Minibinder design against a TerB family tellurite resistance protein

The starting design was an 88-residue helical minibinder that rested mainly by its fourth helix on the target, a TerB family tellurite resistance protein from Flavobacteriaceae.

Target: MSTEEKLSALSQLIAFAKTGKAIKSVEYDFLLLIANQIGVSKNEFDELLNNPVPHINLQTESERIVQFHRLLLLMNVDKEIESSELERIHQLGLKMGLNIQAIDKTLEIMHQFKNNNIPPEVLLNIFKTYYN

Starting design: MEEEEREEEFERDLEYLLRIARNDRAFARELERLRRMDPEDRKERMRFIQEIMRELEGRDDERSFEILQLLYRFLYGLARWAAEEEEQ

Co-folded model of the target and the binder:
Amino acid sequence: MSTEEKLSALSQLIAFAKTGKAIKSVEYDFLLLIANQIGVSKNEFDELLNNPVPHINLQTESERIVQFHRLLLLMNVDKEIESSELERIHQLGLKMGLNIQAIDKTLEIMHQFKNNNIPPEVLLNIFKTYYN
Amino acid sequence: MEEEEREEEFERDLEYLLRIARNDRAFARELERLRRMDPEDRKERMRFIQEIMRELEGRDDERSFEILQLLYRFLYGLARWAAEEEEQ
């Protein structure tokens, strides 16, 4: 990911966490761990909290699926899932250009796994099934 | 020589992580082990996890994808669990 793509991806996660509520402590900590992992400093991350950047779609489908997985984990980090969060994550998946049937299948079956935490192999196989 | 040993150790680590990525019970067991670790040992384990994630970033093969996603699940679990401990 380019610097611009990293900031855009992180800004998307922040916006998702902020919708209708202040960011919870556990969400902030998880987002900061992601920021550090992709090479965004704490100062840059704190700047993004108040100054979001425009959406830039990631270049590869693999990068987009990883970003979708980050959104799924973020949604589940506080153990409360609202119906509005499910709708928003669906819209974000579509905006990223992910296959609608793969998104639907992911959201349908994640409840079969502890804490709605889909194993990576399952997620990969869903997207491979609908790639064609 | 040291490079070769480090590469072999890294490959063994990746094979181990891949088995965990493909077995949800193994993942749950490893997360519970992290929960029981002394706080300093957990910090060291987290640094190790982030180093592996940096090595895997940008690779496009299925093994790297699965392991990277598993490691994000570990980061999630650690963040969630730290928040639970603060409330107790």

Along that helix, binder F65 lay against target I65, V66 and L124, binder Y72 against target Q37, V66 and R70, and binder A83 against target V26. Helices 1 and 3 also touched the target. All structures and changes in binding described here were computed, and none was measured.

1. The first candidate combined E62W, E66Q and E84L. Binder E62 and E84 had formed salt bridges with target K128 and K79 respectively, and E66 had touched target P120 and E121. Predicted binding was weaker than for the starting design, which remained the running best. No reliable pose emerged, though the removal of two salt bridges was a plausible cause.

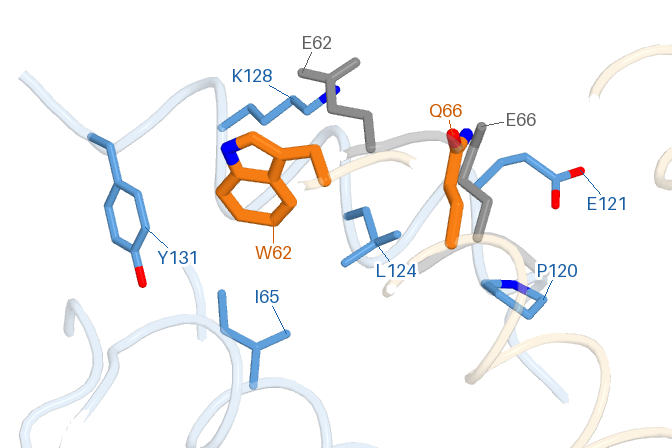
E62W and E66Q near target L124, K128, P120 and E121, with old side chains in gray, new ones in orange and target residues in blue. Throughout, dashed lines are the polar contacts of just the one model drawn; the text counts only contacts that most of the models share.

2. E66L replaced the glutamate that lay against target P120, close to the like charge of target E121. It was predicted to be beneficial and entered the running best. The leucine kept both contacts and reached target L124, probably exchanging charge repulsion for hydrophobic packing.

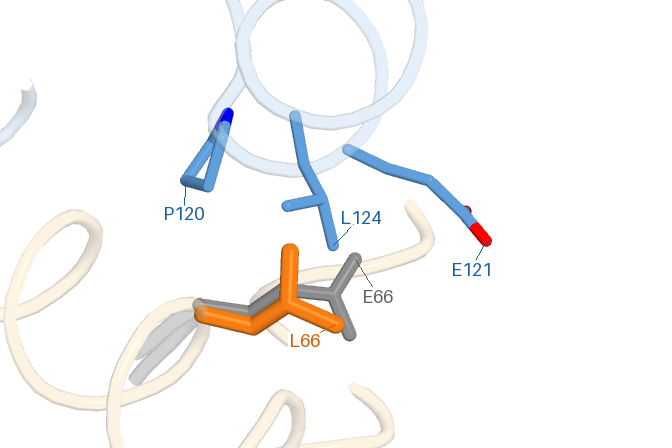
E66L beside target P120, E121 and L124.

3. R36G, M53V and E57A came next. Binder R36 had no consistent target contact, M53 rested on target Q37, and E57 paired with target R70. The set was predicted to be highly deleterious. The complex could not be modelled reliably; glycine and valine both favor helices less than the residues they replaced, which may have contributed.

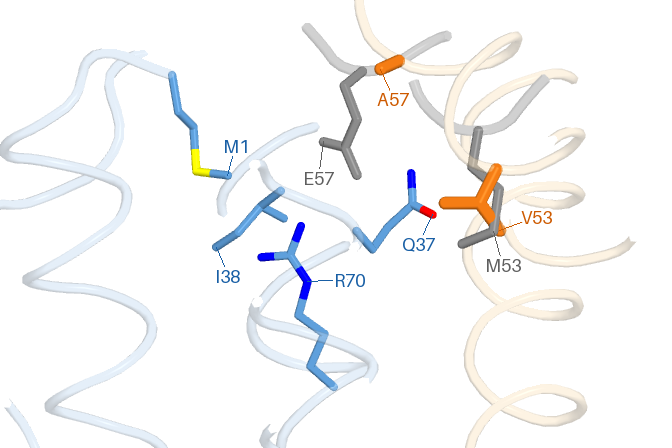
E57A and M53V near target R70 and Q37, overlaid on the earlier design's pose.

4. This candidate carried A21L, D24E and Y76R. Binder A21 and D24 only grazed the target, while Y76 touched target F30, L73, N76, V77 and N117 and hydrogen-bonded to the N76 backbone. Predicted binding was much stronger, and all three were carried forward. Arginine still lay against target F30, L73 and V77 and now hydrogen-bonded to N117, suggesting that a long chain with a polar tip suited this site. Binder L21 and E24 made no lasting contact, but the gain could not be assigned to one substitution.

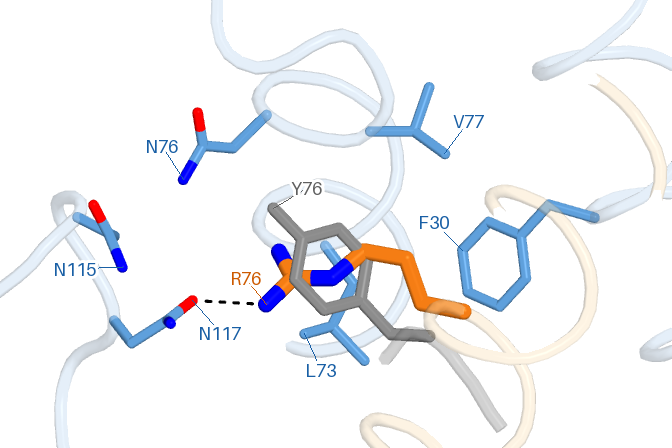
Y76R among target F30, L73, N76, V77 and N117.

5. E57L, Y72W and L75M altered the binder's salt bridge to target R70, the tyrosine that touched target I34 and Q37 and hydrogen-bonded to R70, and the leucine on target L33. Together they were predicted to be severely damaging. The pose was uncertain, but both polar links to R70 were at stake, and tryptophan may have been too bulky.

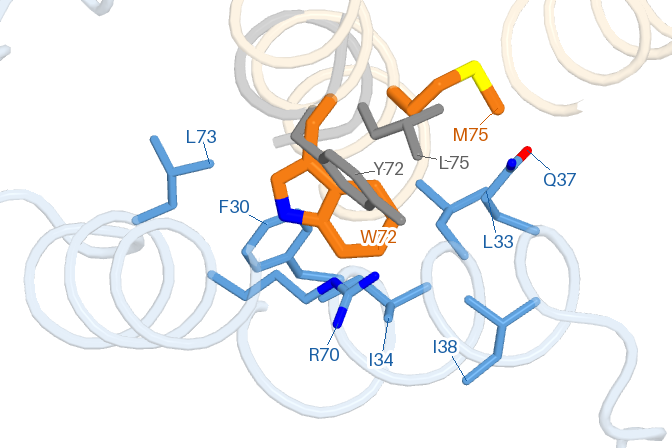
Y72W and L75M near target L33, I34, Q37 and R70, overlaid on the earlier design's pose.

6. R76K exchanged one positive side chain for another where the binder met target F30, L73, V77 and N117. Predicted binding was weaker. Lysine kept the same contacts, so these did not explain the decline, although binder R80 lost a hydrogen bond to the backbone of target N76.

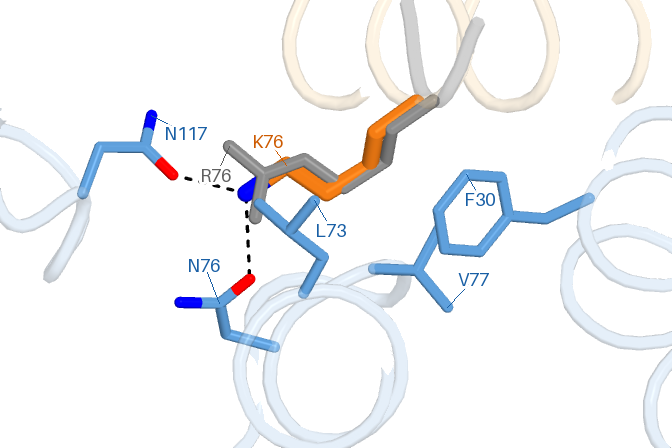
R76K with target F30, L73, V77 and N117.

7. R22K, Y72G and A82Q were tested together. Binder R22 and A82 just brushed target E121 and D29 respectively, and Y72 contacted target I34, Q37 and R70. The candidate had much weaker predicted binding and no dependable pose. Glycine removed a well-packed ring and could have loosened helix 4, though its effect was not isolated.

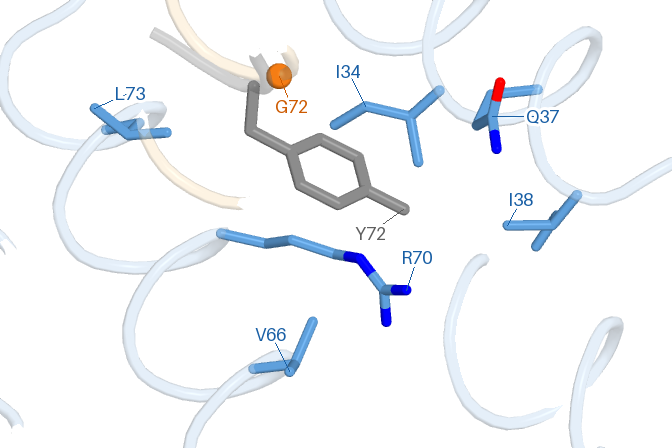
Y72G near target I34, Q37 and R70, overlaid on the earlier design's pose.

8. R76Q put an uncharged amide in place of the arginine that lay against target F30, L73 and V77 and bonded to N117. The substitution was predicted to be neutral, and the running best kept arginine. Glutamine preserved those contacts and added a hydrogen bond to the backbone of target L73. Positive charge therefore seemed dispensable here.

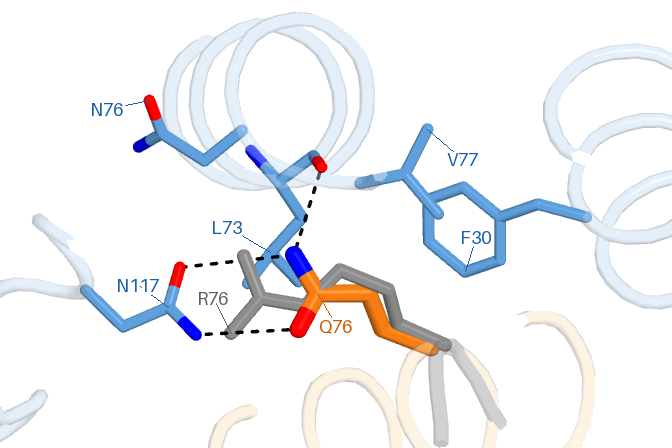
R76Q with target F30, L73, V77 and N117.

9. E24Q, Q50N and M53H changed residues outside helix 4. Binder E24 had no persistent contact, Q50 skimmed target N36 and Q37, and M53 leaned on Q37. Predicted binding was far weaker. No credible pose was found, and these few contacts did not account for so large a drop.

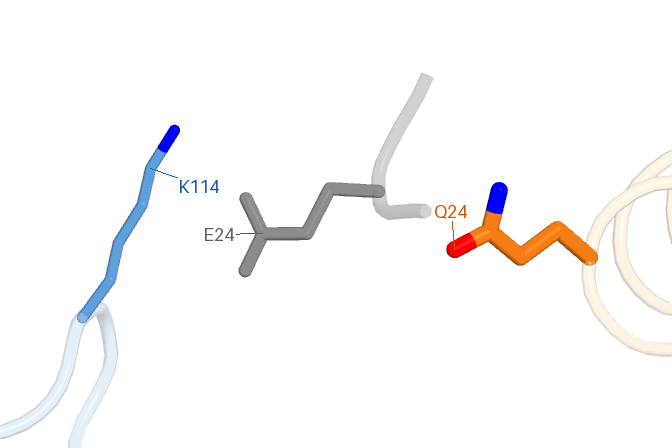
E24Q near target K114, overlaid on the earlier design's pose.

10. The candidate combined R22N, R73L and A79V. Binder R22 grazed target E121, R73 touched target L73, and A79 sat against target D29 and F30. The combination was predicted to be strongly deleterious. The new leucine added contacts with target N117 and P120, and the valine with V26 and L33, but the pose shifted. Binder L66 left target L124, binder Y72 left target I34, and binder R80 lost its bond to target N76. Valine may have crowded a tight spot.

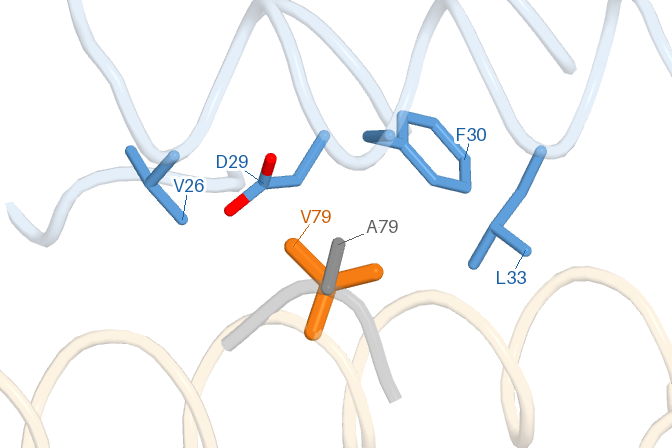
A79V against target V26, D29, F30 and L33.

11. E62Q removed the charge from the glutamate that touched target L124 and formed a salt bridge with target K128. On its own, it made predicted binding much weaker. Glutamine still touched L124 and hydrogen-bonded to K128. With the shape almost unchanged, the negative charge appeared to be what mattered.

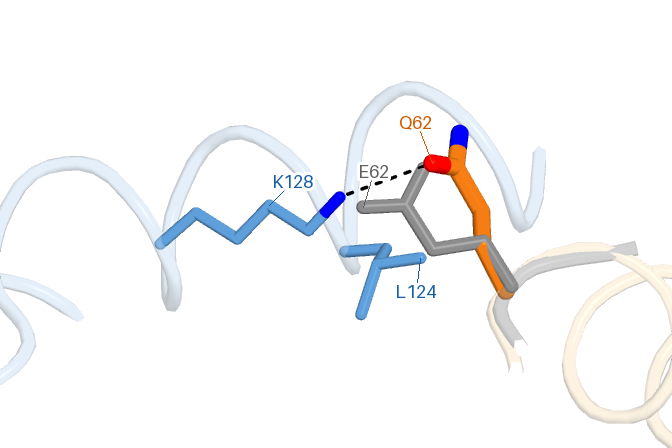
E62Q beside target L124 and K128.

12. E24D, F65G and L70M followed. Binder E24 had no regular partner, F65 covered target I65, V66 and L124, and L70 touched target P120. The candidate was predicted to be very damaging and could not be placed with confidence. Glycine probably left a hydrophobic patch uncovered, besides making the helix more flexible.

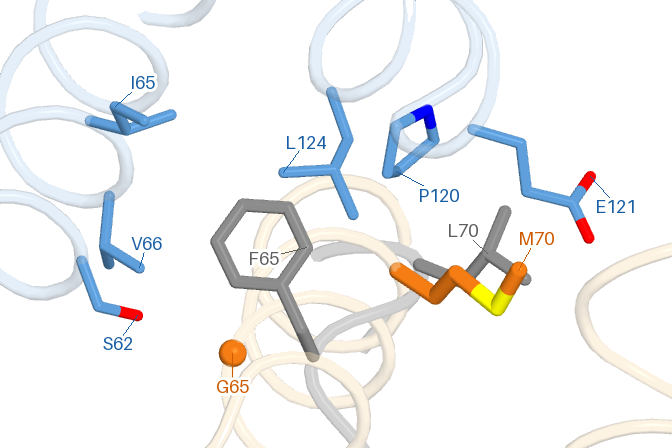
F65G and L70M near target I65, V66, P120 and L124.

13. F65L, L75M and R76V changed the ring on target I65, V66 and L124, the leucine on target L33, and the arginine bonded to target N117. Predicted binding was far weaker. Binder L65 touched target S62 and L124, and M75 added target I34. Valine retained the packing at binder position 76 but could not hydrogen-bond to N117. Binder E62 and L66 also lost target L124, and binder Q69 lost its bond to target H69, so several losses may have added up.

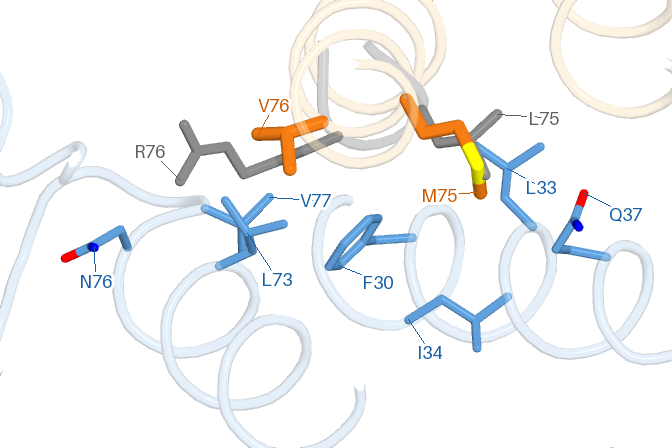
R76V and L75M among target F30, L33, I34, L73 and V77.

14. This candidate carried F65Y, Y72W and R80E. Binder F65 lay on target I65, V66 and L124, Y72 bonded to target R70, and R80 bonded to the backbone of target N76 and V77, near the like charge of K79. The substitutions were predicted to be highly deleterious, with no trustworthy pose. Glutamate might have complemented K79, but it could not donate arginine's hydrogen bonds, and the larger aromatics may have fitted poorly.

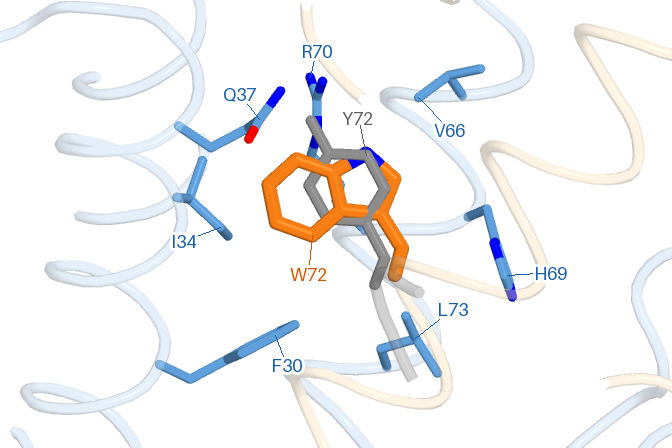
Y72W among target I34, Q37, V66, H69 and R70.

15. E57A, F65L and Q69L were combined. Binder E57 paired with target R70, F65 covered target I65, V66 and L124, and Q69 touched target P120 and hydrogen-bonded to H69. Predicted binding was stronger, and this became the running best. Binder A57 had no stable contact, L65 touched target S62 and L124, and L69 nestled among target V66, H69, P120 and L124. Better hydrophobic packing plausibly outweighed the lost polar bonds. E57A and F65L had each appeared in a much weaker candidate, so their companions evidently mattered.

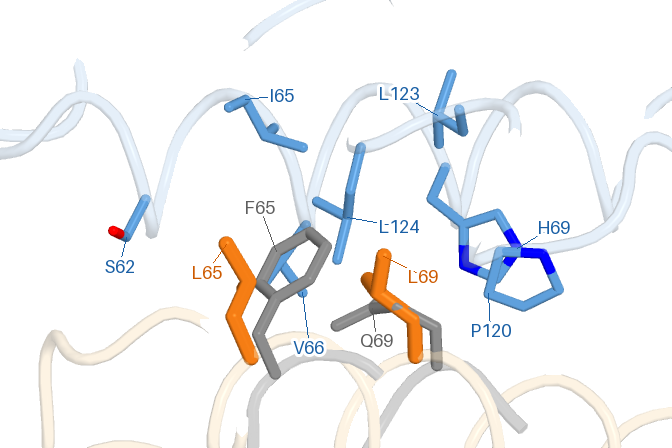
Q69L and F65L among target S62, V66, H69, P120 and L124.

16. Y72N, R73S and R76K came next. Binder Y72 contacted target I34, Q37, V66 and R70, R73 touched target L73, and R76 bonded to target N76 and N117. The set was predicted to be deleterious. Asparagine hydrogen-bonded to target H69 and the V66 backbone but lacked the ring's packing, and serine hardly reached the target. Lysine kept arginine's contacts, while binder R80 again lost its bond to target N76. Each change may have contributed.

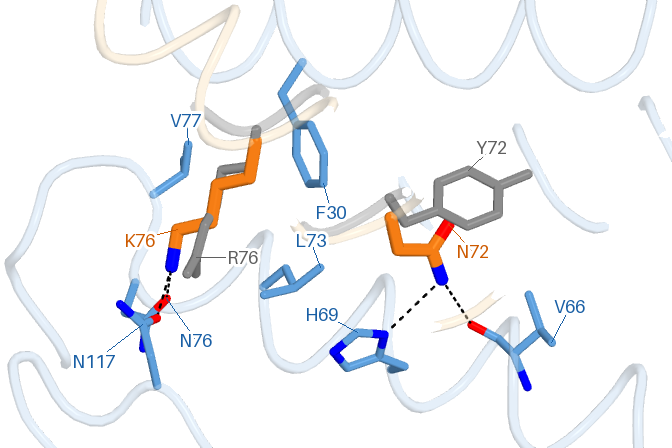
Y72N and R76K near target V66, H69, L73, N76 and N117.

17. R22K, Y72N and E86T altered the binder's salt bridge to target E121, the tyrosine against target I34, Q37, V66 and R70, and a glutamate bonded to target S25 near D29. Predicted binding was weaker. Lysine kept the salt bridge, threonine made no steady contact, and binder R80's bond to target N76 disappeared. Asparagine bonded to target H69, R70 and the V66 backbone, which apparently did not make up for the missing ring.

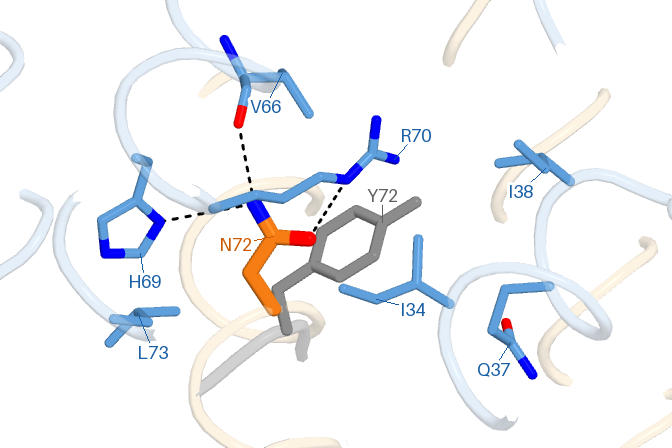
Y72N among target I34, Q37, V66, H69 and R70.

Candidate 15 was the best overall, carrying A21L, D24E, E57A, F65L, E66L, Q69L and Y76R. Its interface was modelled with confidence, and its predicted binding was much stronger than the starting design's.

Final design: MEEEEREEEFERDLEYLLRILRNERAFARELERLRRMDPEDRKERMRFIQEIMRELAGRDDERSLLILLLLYRFLRGLARWAAEEEEQ

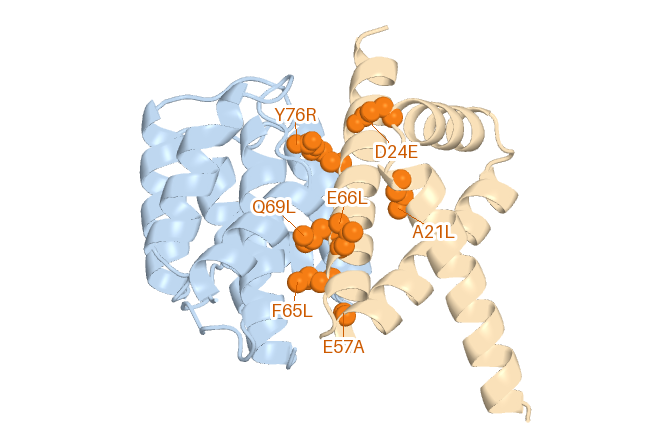
The whole final complex, with the target in pale blue, the binder in pale orange and side chains that differ from the start as orange spheres.

The predictions favored an interface carried by helix 4, with hydrophobic side chains at binder positions 65, 66 and 69 covering the target around V66, P120 and L124. Leucine served at all three, though only E66L was tested alone. Beside this patch, they favored a negative charge at binder position 62, facing target K128. At binder position 76, arginine or glutamine combined packing on target F30, L73 and V77 with a hydrogen bond to N117, whereas lysine did less well despite similar contacts.

On evidence from combined substitutions only, the predictions also favored keeping binder Y72 against target I34, Q37 and R70, M53 on target Q37, a small residue at binder position 79, and binder R80 bonded to the target backbone. They disfavored neutralizing binder E62, placing an acid at binder position 66 beside target E121, and introducing glycine into the helices. Extra contacts did not ensure stronger predicted binding when existing ones were lost.